Q: What chemical problem does this site on the putative Rickettsia 17 kDa surface antigen from Rhodospirillales pose for a nanobody?

A: Its strands mix small residues and accessible backbone with hydrophobic and charged side chains, so a binder must cover nonpolar surface while satisfying nearby polar groups. All structures and binding effects here come from computation, and none has been measured.

Q: These are the starting sequences, each numbered sequentially, without an antibody numbering scheme.

Target: MDAADNAGLQGALRQVAAKPVDEVVGWANPDSGKRGAVKILRDGYDSDNRPCREFHSVVILDKLYQHATGFLCRQPDGAWEVADLREFPLFRRPD

Nanobody: QVQLVESGGGLVQAGGSLRLSCAASGFTSSSIIMYWYRQAPGKEREWVAAIYGNDGSTRYADSVKGRFTISRDNAKNTVYLQMNSLKPEDTAVYYCNVQEVRSLLTFDDYWGQGTQVTVSA

The two are predicted to dock like this:
Amino acid sequence: MDAADNAGLQGALRQVAAKPVDEVVGWANPDSGKRGAVKILRDGYDSDNRPCREFHSVVILDKLYQHATGFLCRQPDGAWEVADLREFPLFRRPD
Amino acid sequence: QVQLVESGGGLVQAGGSLRLSCAASGFTSSSIIMYWYRQAPGKEREWVAAIYGNDGSTRYADSVKGRFTISRDNAKNTVYLQMNSLKPEDTAVYYCNVQEVRSLLTFDDYWGQGTQVTVSA
């Protein structure tokens, strides 16, 4: 992931944090050829009782893709921050 | 049915300006990303500009930064490319491209037929 890839993903995460569960937000970087999407899976709380939203992310480059999950947790200043990011192995899409 | 209609191409002298339009219709998802690409004779198609989702953020290829501006009219579902300070090397067929994101793994790409831009010295 280059800087523009990360900017695209972070923008999508900011948008999706305000969306209903299962609503998809996409992003893309034409320079790298990468694209992806994110959605919220469920709502909950962390061990400090902060509101958190679990998300599912996919990053795609050509036929290769990588799933990830993580949490967006509400900080005292009102911002959402990513926690507990888990990335899965790369997978090749069938033709 | 998804439709993309480009317009605004033409012949212009170097240093001139043109404004391209792409009217889009028929999408079922609100998560769409709109792009301009171009293809000069004998070259591969290259990305020019993108405008993202509801936040309206924009990105540009280095070759057009400061000269081209992408914008979107959400009410008309139309994307524009304002091209200023045109150079002969900007001569190409310009394509509107829309990516519709319907799920985490379902990305549909739609291409317009293209509009010719010719910049004379």
């Amino acid at each position: 992931m280059d800087a523009a890839d990360n900017a695209g993903l972070q923008g999508a995460l900011r948008q999706v944090a305000a969306k209903p569960v299962d609503e998809v937000v996409g992003w893309a970087n034409p320079d790298s050829g990468k694209r992806g999407a994110v959605k919220i899976l469920r709502d909950g709380y962390d061990s400090d009782n902060r509101p958190c939203r679990e998300f599912h992310s996919v990053v795609i480059l050509d036929k290769l893709y990588q799933h990830a999950t993580g949490f967006l947790c509400r900080q005292p200043d009102g911002a959402w921050e990513v926690a507990d990011l888990r990335e899965f192995p790369l997978f090749r899409r069938p033709d | 049915q998804v439709q993309l209609v480009e317009s605004g191409g033409g012949l212009v002298q170097a240093g001139g300006s043109l404004r391209l339009s792409c009217a889009a219709s028929g999408f079922t998802s609100s998560s769409i990303i709109m792009y301009w690409y171009r293809q000069a004779p004998g070259k591969e198609r290259e990305w020019v500009a993108a405008i993202y989702g509801n936040d309206g953020s924009t990105r540009y290829a280095d070759s057009v930064k400061g000269r081209f501006t992408i914008s979107r009219d959400n009410a008309k579902n139309t994307v524009y490319l304002q091209m200023n300070s045109l150079k002969p090397e900007d001569t190409a067929v310009y394509y509107c491209n829309v990516q519709e994101v319907r799920s985490l793994l379902t990305f549909d790409d739609y291409w317009g037929q293209g509009t010719q831009v010719t910049v004379s010295a």

What does the nanobody substitution Ile32 to Leu do?

A: It is predicted to be neutral. Neither side chain at this CDR1 position keeps contact with the target, and the starting design remains the running best.

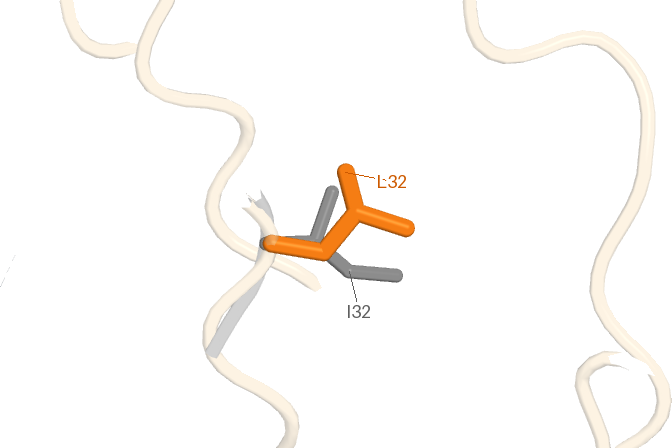
Ile32 to Leu, with no target residue near enough to draw; close-ups show old side chains gray, new ones orange and target residues blue. Dashes in these pictures mark polar contacts in a single prediction; the text goes by what most predictions agree on, which may be fewer bonds.

Q: And Val101 to Phe, in CDR3?

A: Predicted affinity falls sharply. Valine lies against target Gly26, whereas the phenylalanine variant cannot be placed reliably. The ring is probably too large for such a close approach to the strand.

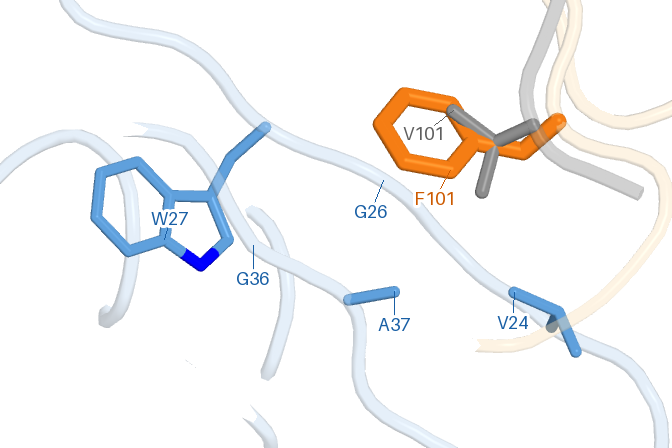
Val101 to Phe, with target Val24, Gly26, Trp27 and Ala37.

Q: What about Leu104 to Tyr?

A: That is computed to be strongly unfavorable. This CDR3 leucine nestles among target Ala37, Val38, Lys39, His56 and Val58. Tyrosine yields no dependable binding model, perhaps because its long, polar-tipped ring does not fit there.

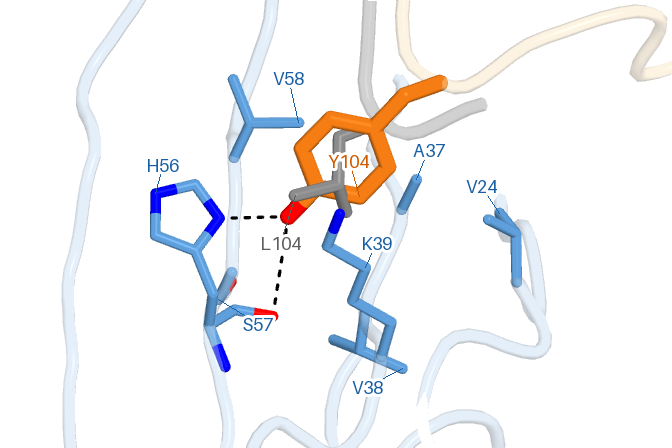
Leu104 to Tyr, with target Ala37, Val38, Lys39, His56 and Val58.

Q: And Leu104 to Ile?

A: It comes out behind in the prediction, again with an uncertain placement. Isoleucine matches leucine's size but branches nearer the backbone, suggesting that this spot selects for shape as well as hydrophobicity.

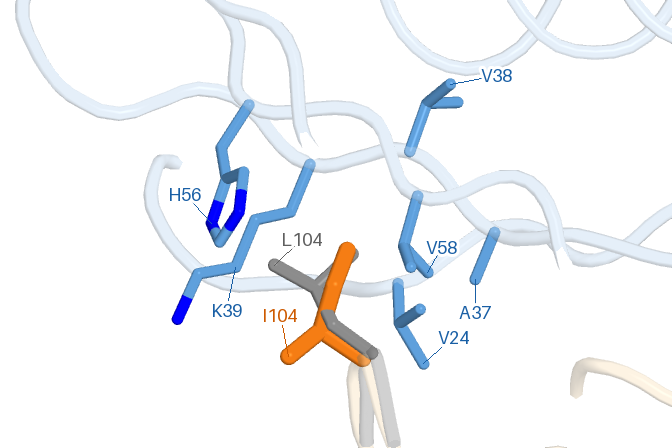
Leu104 to Ile, with target Ala37, Val38, Lys39, His56 and Val58.

Q: How does Asn54 to Glu fare in CDR2?

A: Predicted affinity holds about level. Asparagine only grazes target Gln15, while glutamate forms a salt bridge with target Lys19. Nanobody Arg59 gains a hydrogen bond to the target's Ala4 backbone, but nanobody Tyr52 loses its hold on target Ala28, so gains and losses may cancel.

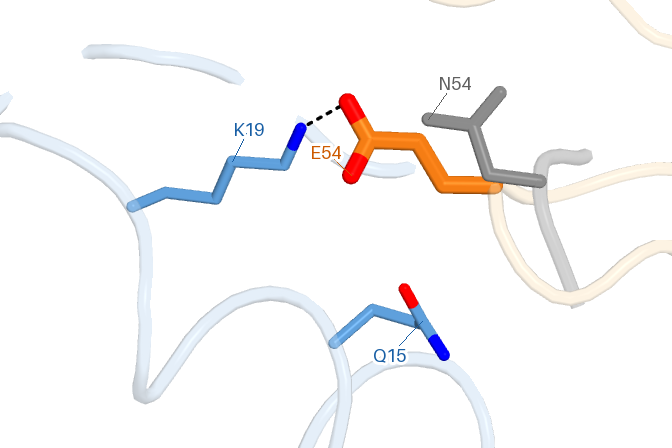
Asn54 to Glu, with target Gln15 and Lys19.

Q: What follows from Ser103 to Gly?

A: The predicted effect is negligible. Both residues merely brush target Val24 and Ala37, so this CDR3 side chain seems to contribute little.

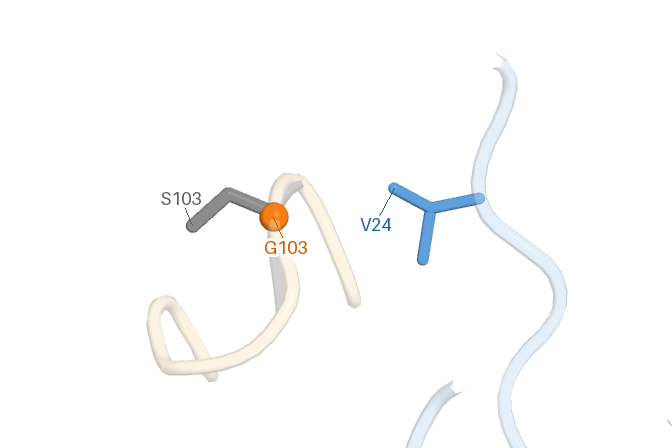
Ser103 to Gly, beside target Val24.

Q: And Tyr52 to His, in CDR2?

A: It comes out about even in the prediction. Histidine retains tyrosine's hydrogen bond to the target's Ala28 backbone and packs against target Trp27 instead of Ala28, while nanobody Leu105 loses contact with target Tyr65. Another polar ring apparently serves here.

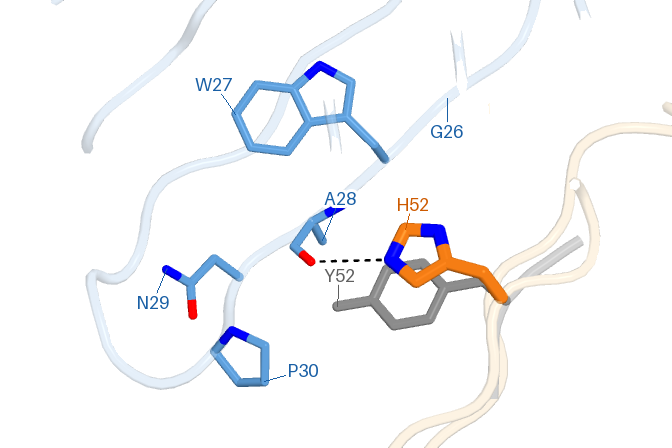
Tyr52 to His, with target Trp27, Ala28 and Pro30.

Q: What does Phe107 to Tyr do in CDR3?

A: It is predicted to be neutral. Phenylalanine covers target Arg35, Gly36 and Ile60. Tyrosine keeps the Arg35 packing and hydrogen-bonds to the Gly36 backbone, but the Ile60 contact goes, as does nanobody Asp109's salt bridge with Arg35. This looks like an even trade.

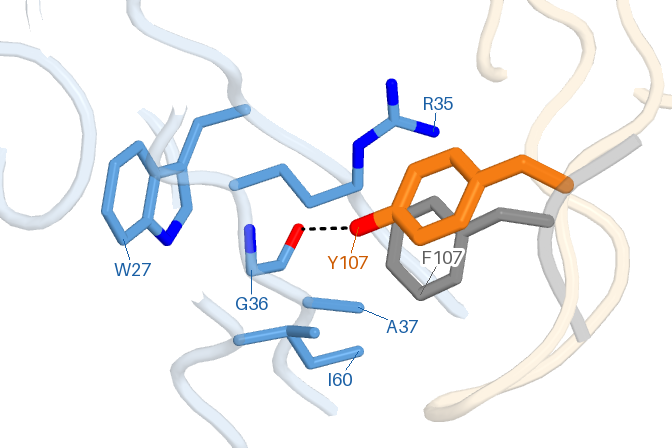
Phe107 to Tyr, with target Arg35, Gly36 and Ile60.

Q: And Tyr52 to Leu?

A: Predicted affinity hardly moves. Leucine loses the hydrogen bond and only skims target Ala28, but nanobody Asp55 now packs against and hydrogen-bonds to target Gln15, which may compensate.

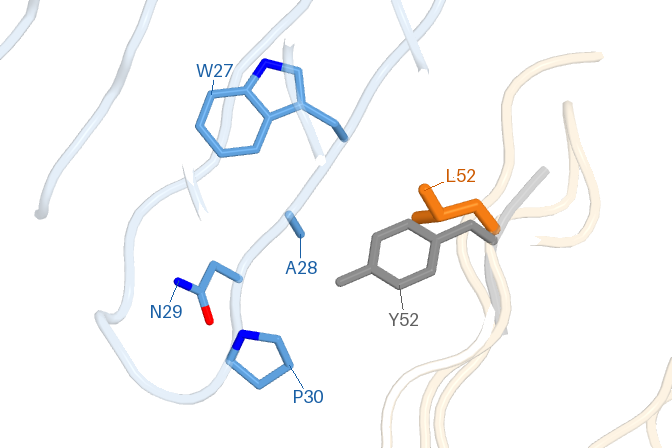
Tyr52 to Leu, with target Trp27, Ala28 and Pro30.

Q: How about Ser103 to Tyr?

A: The predicted effect is negative. Serine's light touch on target Val24 and Ala37 gives way to a complex that cannot be modelled with confidence. Since glycine is tolerated, bulk is the likely problem.

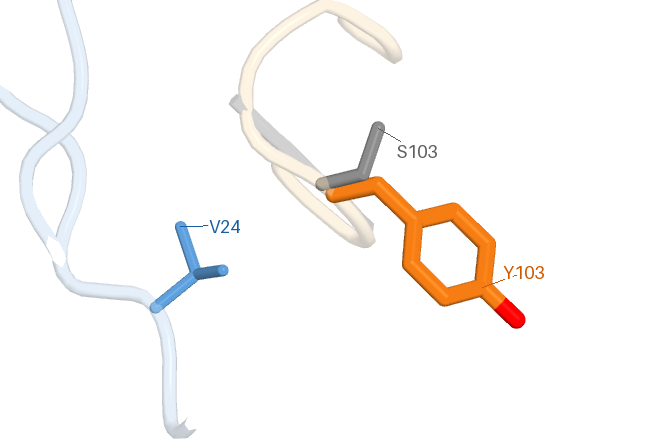
Ser103 to Tyr, beside target Val24.

Q: What happens with Ala50 to Phe, in CDR2?

A: Predicted affinity rises greatly, and this becomes the running best. Alanine has no steady contact, whereas phenylalanine reaches target Pro30, already flanked by nanobody Tyr35 and Trp47. Aromatic faces pack well against proline, so the ring plausibly fills a gap. Nanobody Trp47 and Asp55 also gain hydrogen bonds to target Asp31 and Gln15, respectively, and nanobody Tyr52 shifts its packing from target Ala28 to Trp27.

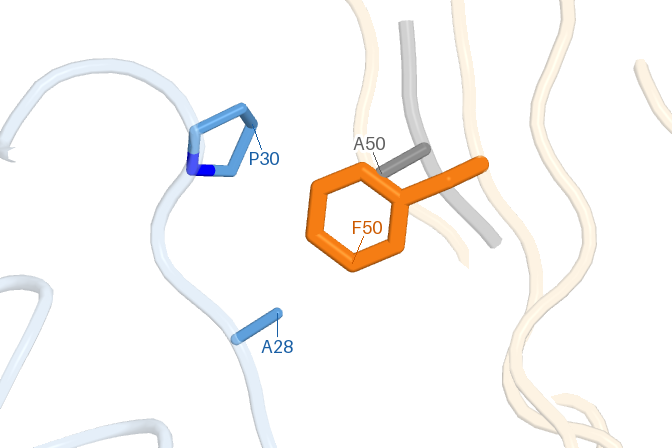
Ala50 to Phe, with target Ala28 and Pro30.

Q: With Phe50 carried forward, what does Ser31 to Tyr do?

A: It is predicted to be deleterious. In the running best, this CDR1 serine touches target Val24 and hydrogen-bonds to the Gly26 backbone. Tyrosine keeps that bond and packs against Val25 and Gly26 instead. The contacts alone do not clearly explain the loss.

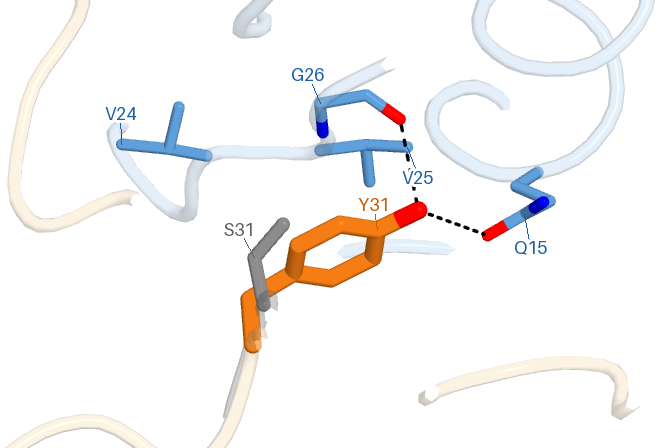
Ser31 to Tyr, with target Val24, Val25 and Gly26.

Q: And Phe107 to Leu?

A: That step comes out far behind in the prediction. Leucine still reaches target Arg35 and Ile60 but leaves Gly36 uncovered. Given the earlier tolerance of tyrosine, a flat ring over this glycine seems important.

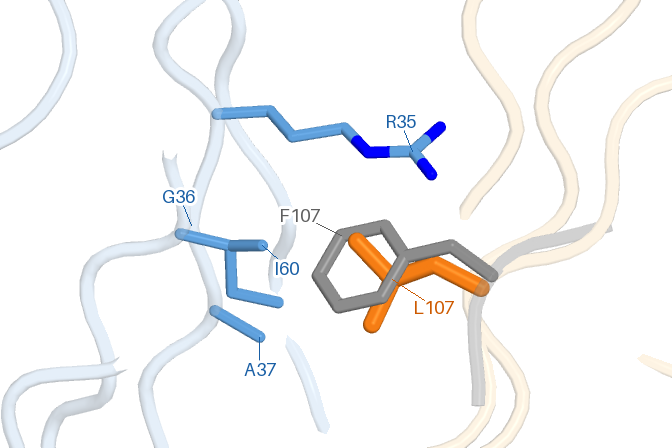
Phe107 to Leu, with target Arg35, Gly36 and Ile60.

Q: What about Ser31 to Gly?

A: Predicted affinity falls. The hydrogen bond to target Gly26 disappears, and the Val24 contact becomes marginal. Taken with the tyrosine result, this suggests a preference for a small side chain that can still touch the strand.

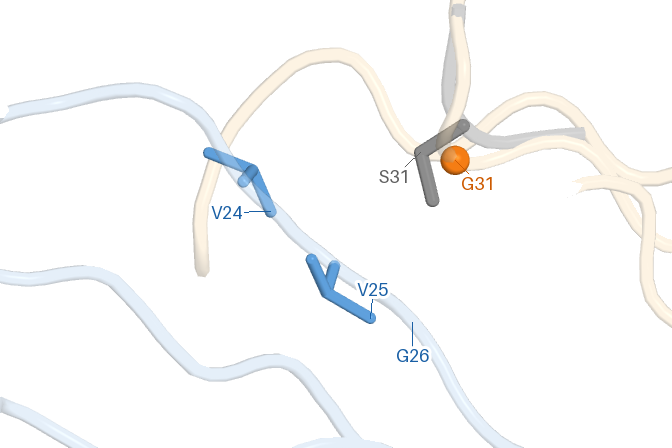
Ser31 to Gly, with target Val24, Val25 and Gly26.

Q: How does Glu100 to Ile fare in CDR3?

A: It is computed to be favorable and joins Phe50 in the running best. Neither residue keeps contact with the target, so contacts cannot account for the gain. A beta-branched residue might steady the loop, or removing the charge might help.

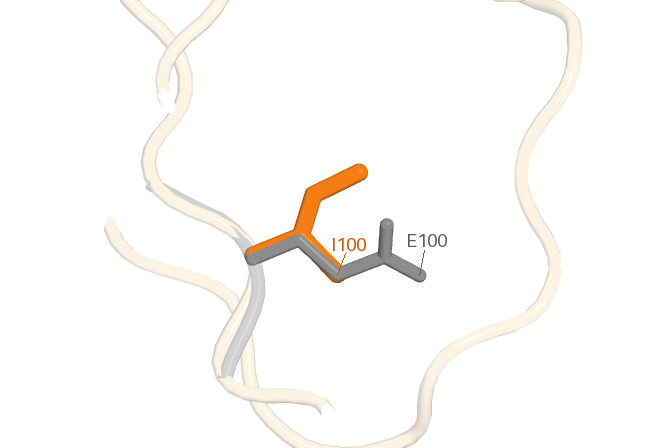
Glu100 to Ile, with no target residue near enough to draw.

Q: On that background, what does Tyr52 to Phe do?

A: The predicted effect is strongly negative. Tyrosine packs against target Trp27 and hydrogen-bonds to the Ala28 backbone; phenylalanine does neither and contacts target Gly8. Nanobody Asn54 gains packing against target Gln15, but nanobody Trp47 and Gln99 lose hydrogen bonds to target Asp31 and Arg35, and nanobody Phe107 leaves target Ala37. The hydroxyl may anchor the ring in this arrangement, although leucine manages without one before Phe50 and Ile100 arrive.

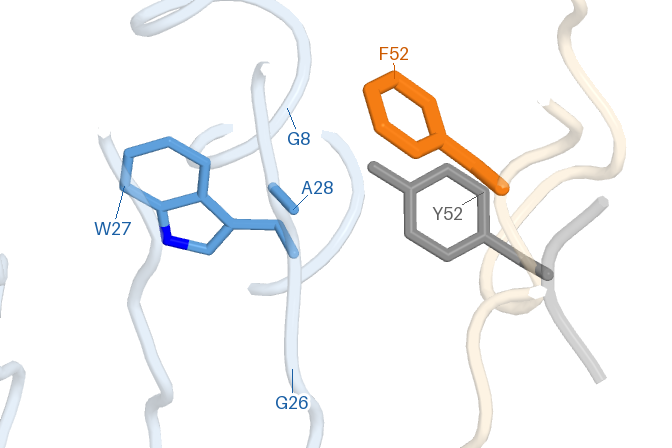
Tyr52 to Phe, with target Gly8, Trp27 and Ala28.

Q: And Ile33 to Asp, in CDR1?

A: It is predicted to be highly deleterious. Isoleucine rests against target Trp27, while aspartate gives no trustworthy placement. It probably replaces nonpolar packing with a charge that is costly to bury.

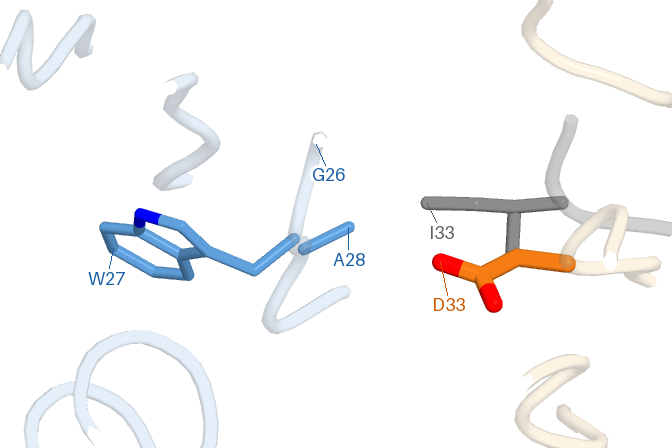
Ile33 to Asp, with target Gly26, Trp27 and Ala28.

Q: Which design is best overall?

A: The one carrying Ala50 to Phe and Glu100 to Ile. It comes out far ahead of the start in the prediction, with moderate confidence in the modelled interface.

Final nanobody: QVQLVESGGGLVQAGGSLRLSCAASGFTSSSIIMYWYRQAPGKEREWVAFIYGNDGSTRYADSVKGRFTISRDNAKNTVYLQMNSLKPEDTAVYYCNVQIVRSLLTFDDYWGQGTQVTVSA

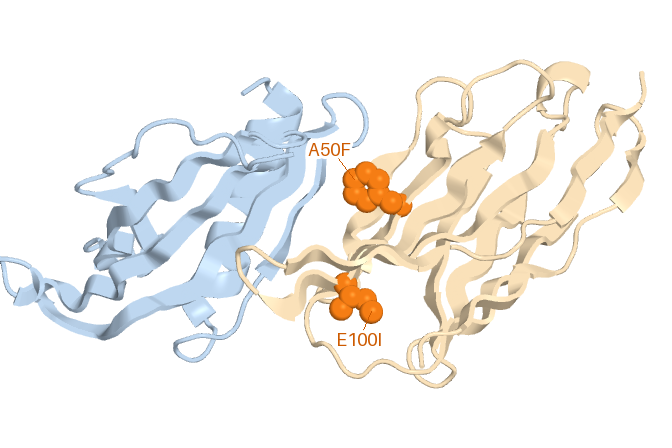
The final complex, with the target pale blue, the nanobody pale orange and the substituted side chains as orange spheres.

Q: What does this target want from a binder?

A: The predictions favor close nonpolar packing supported by hydrogen bonds. Around target Pro30, they favor an aromatic cluster, with nanobody Phe50 joining Tyr35 and Trp47. Along target Gly26 to Ala28, they favor the nanobody's small, polar Ser31, compact hydrophobic Ile33 and Val101, and Tyr52 once Phe50 and Ile100 are present.

On the neighboring strands, they favor leucine at nanobody position 104, against target Ala37 to Lys39, His56 and Val58, and an aromatic ring at 107 over target Gly36. Isoleucine is preferred to glutamate at 100, despite making no steady contact.

They disfavor bulky rings at nanobody positions 31, 101, 103 and 104, isoleucine at 104, glycine at 31, aspartate at 33, leucine at 107 and phenylalanine at 52. An added salt bridge or hydrogen bond need not raise predicted affinity when other contacts are lost in exchange.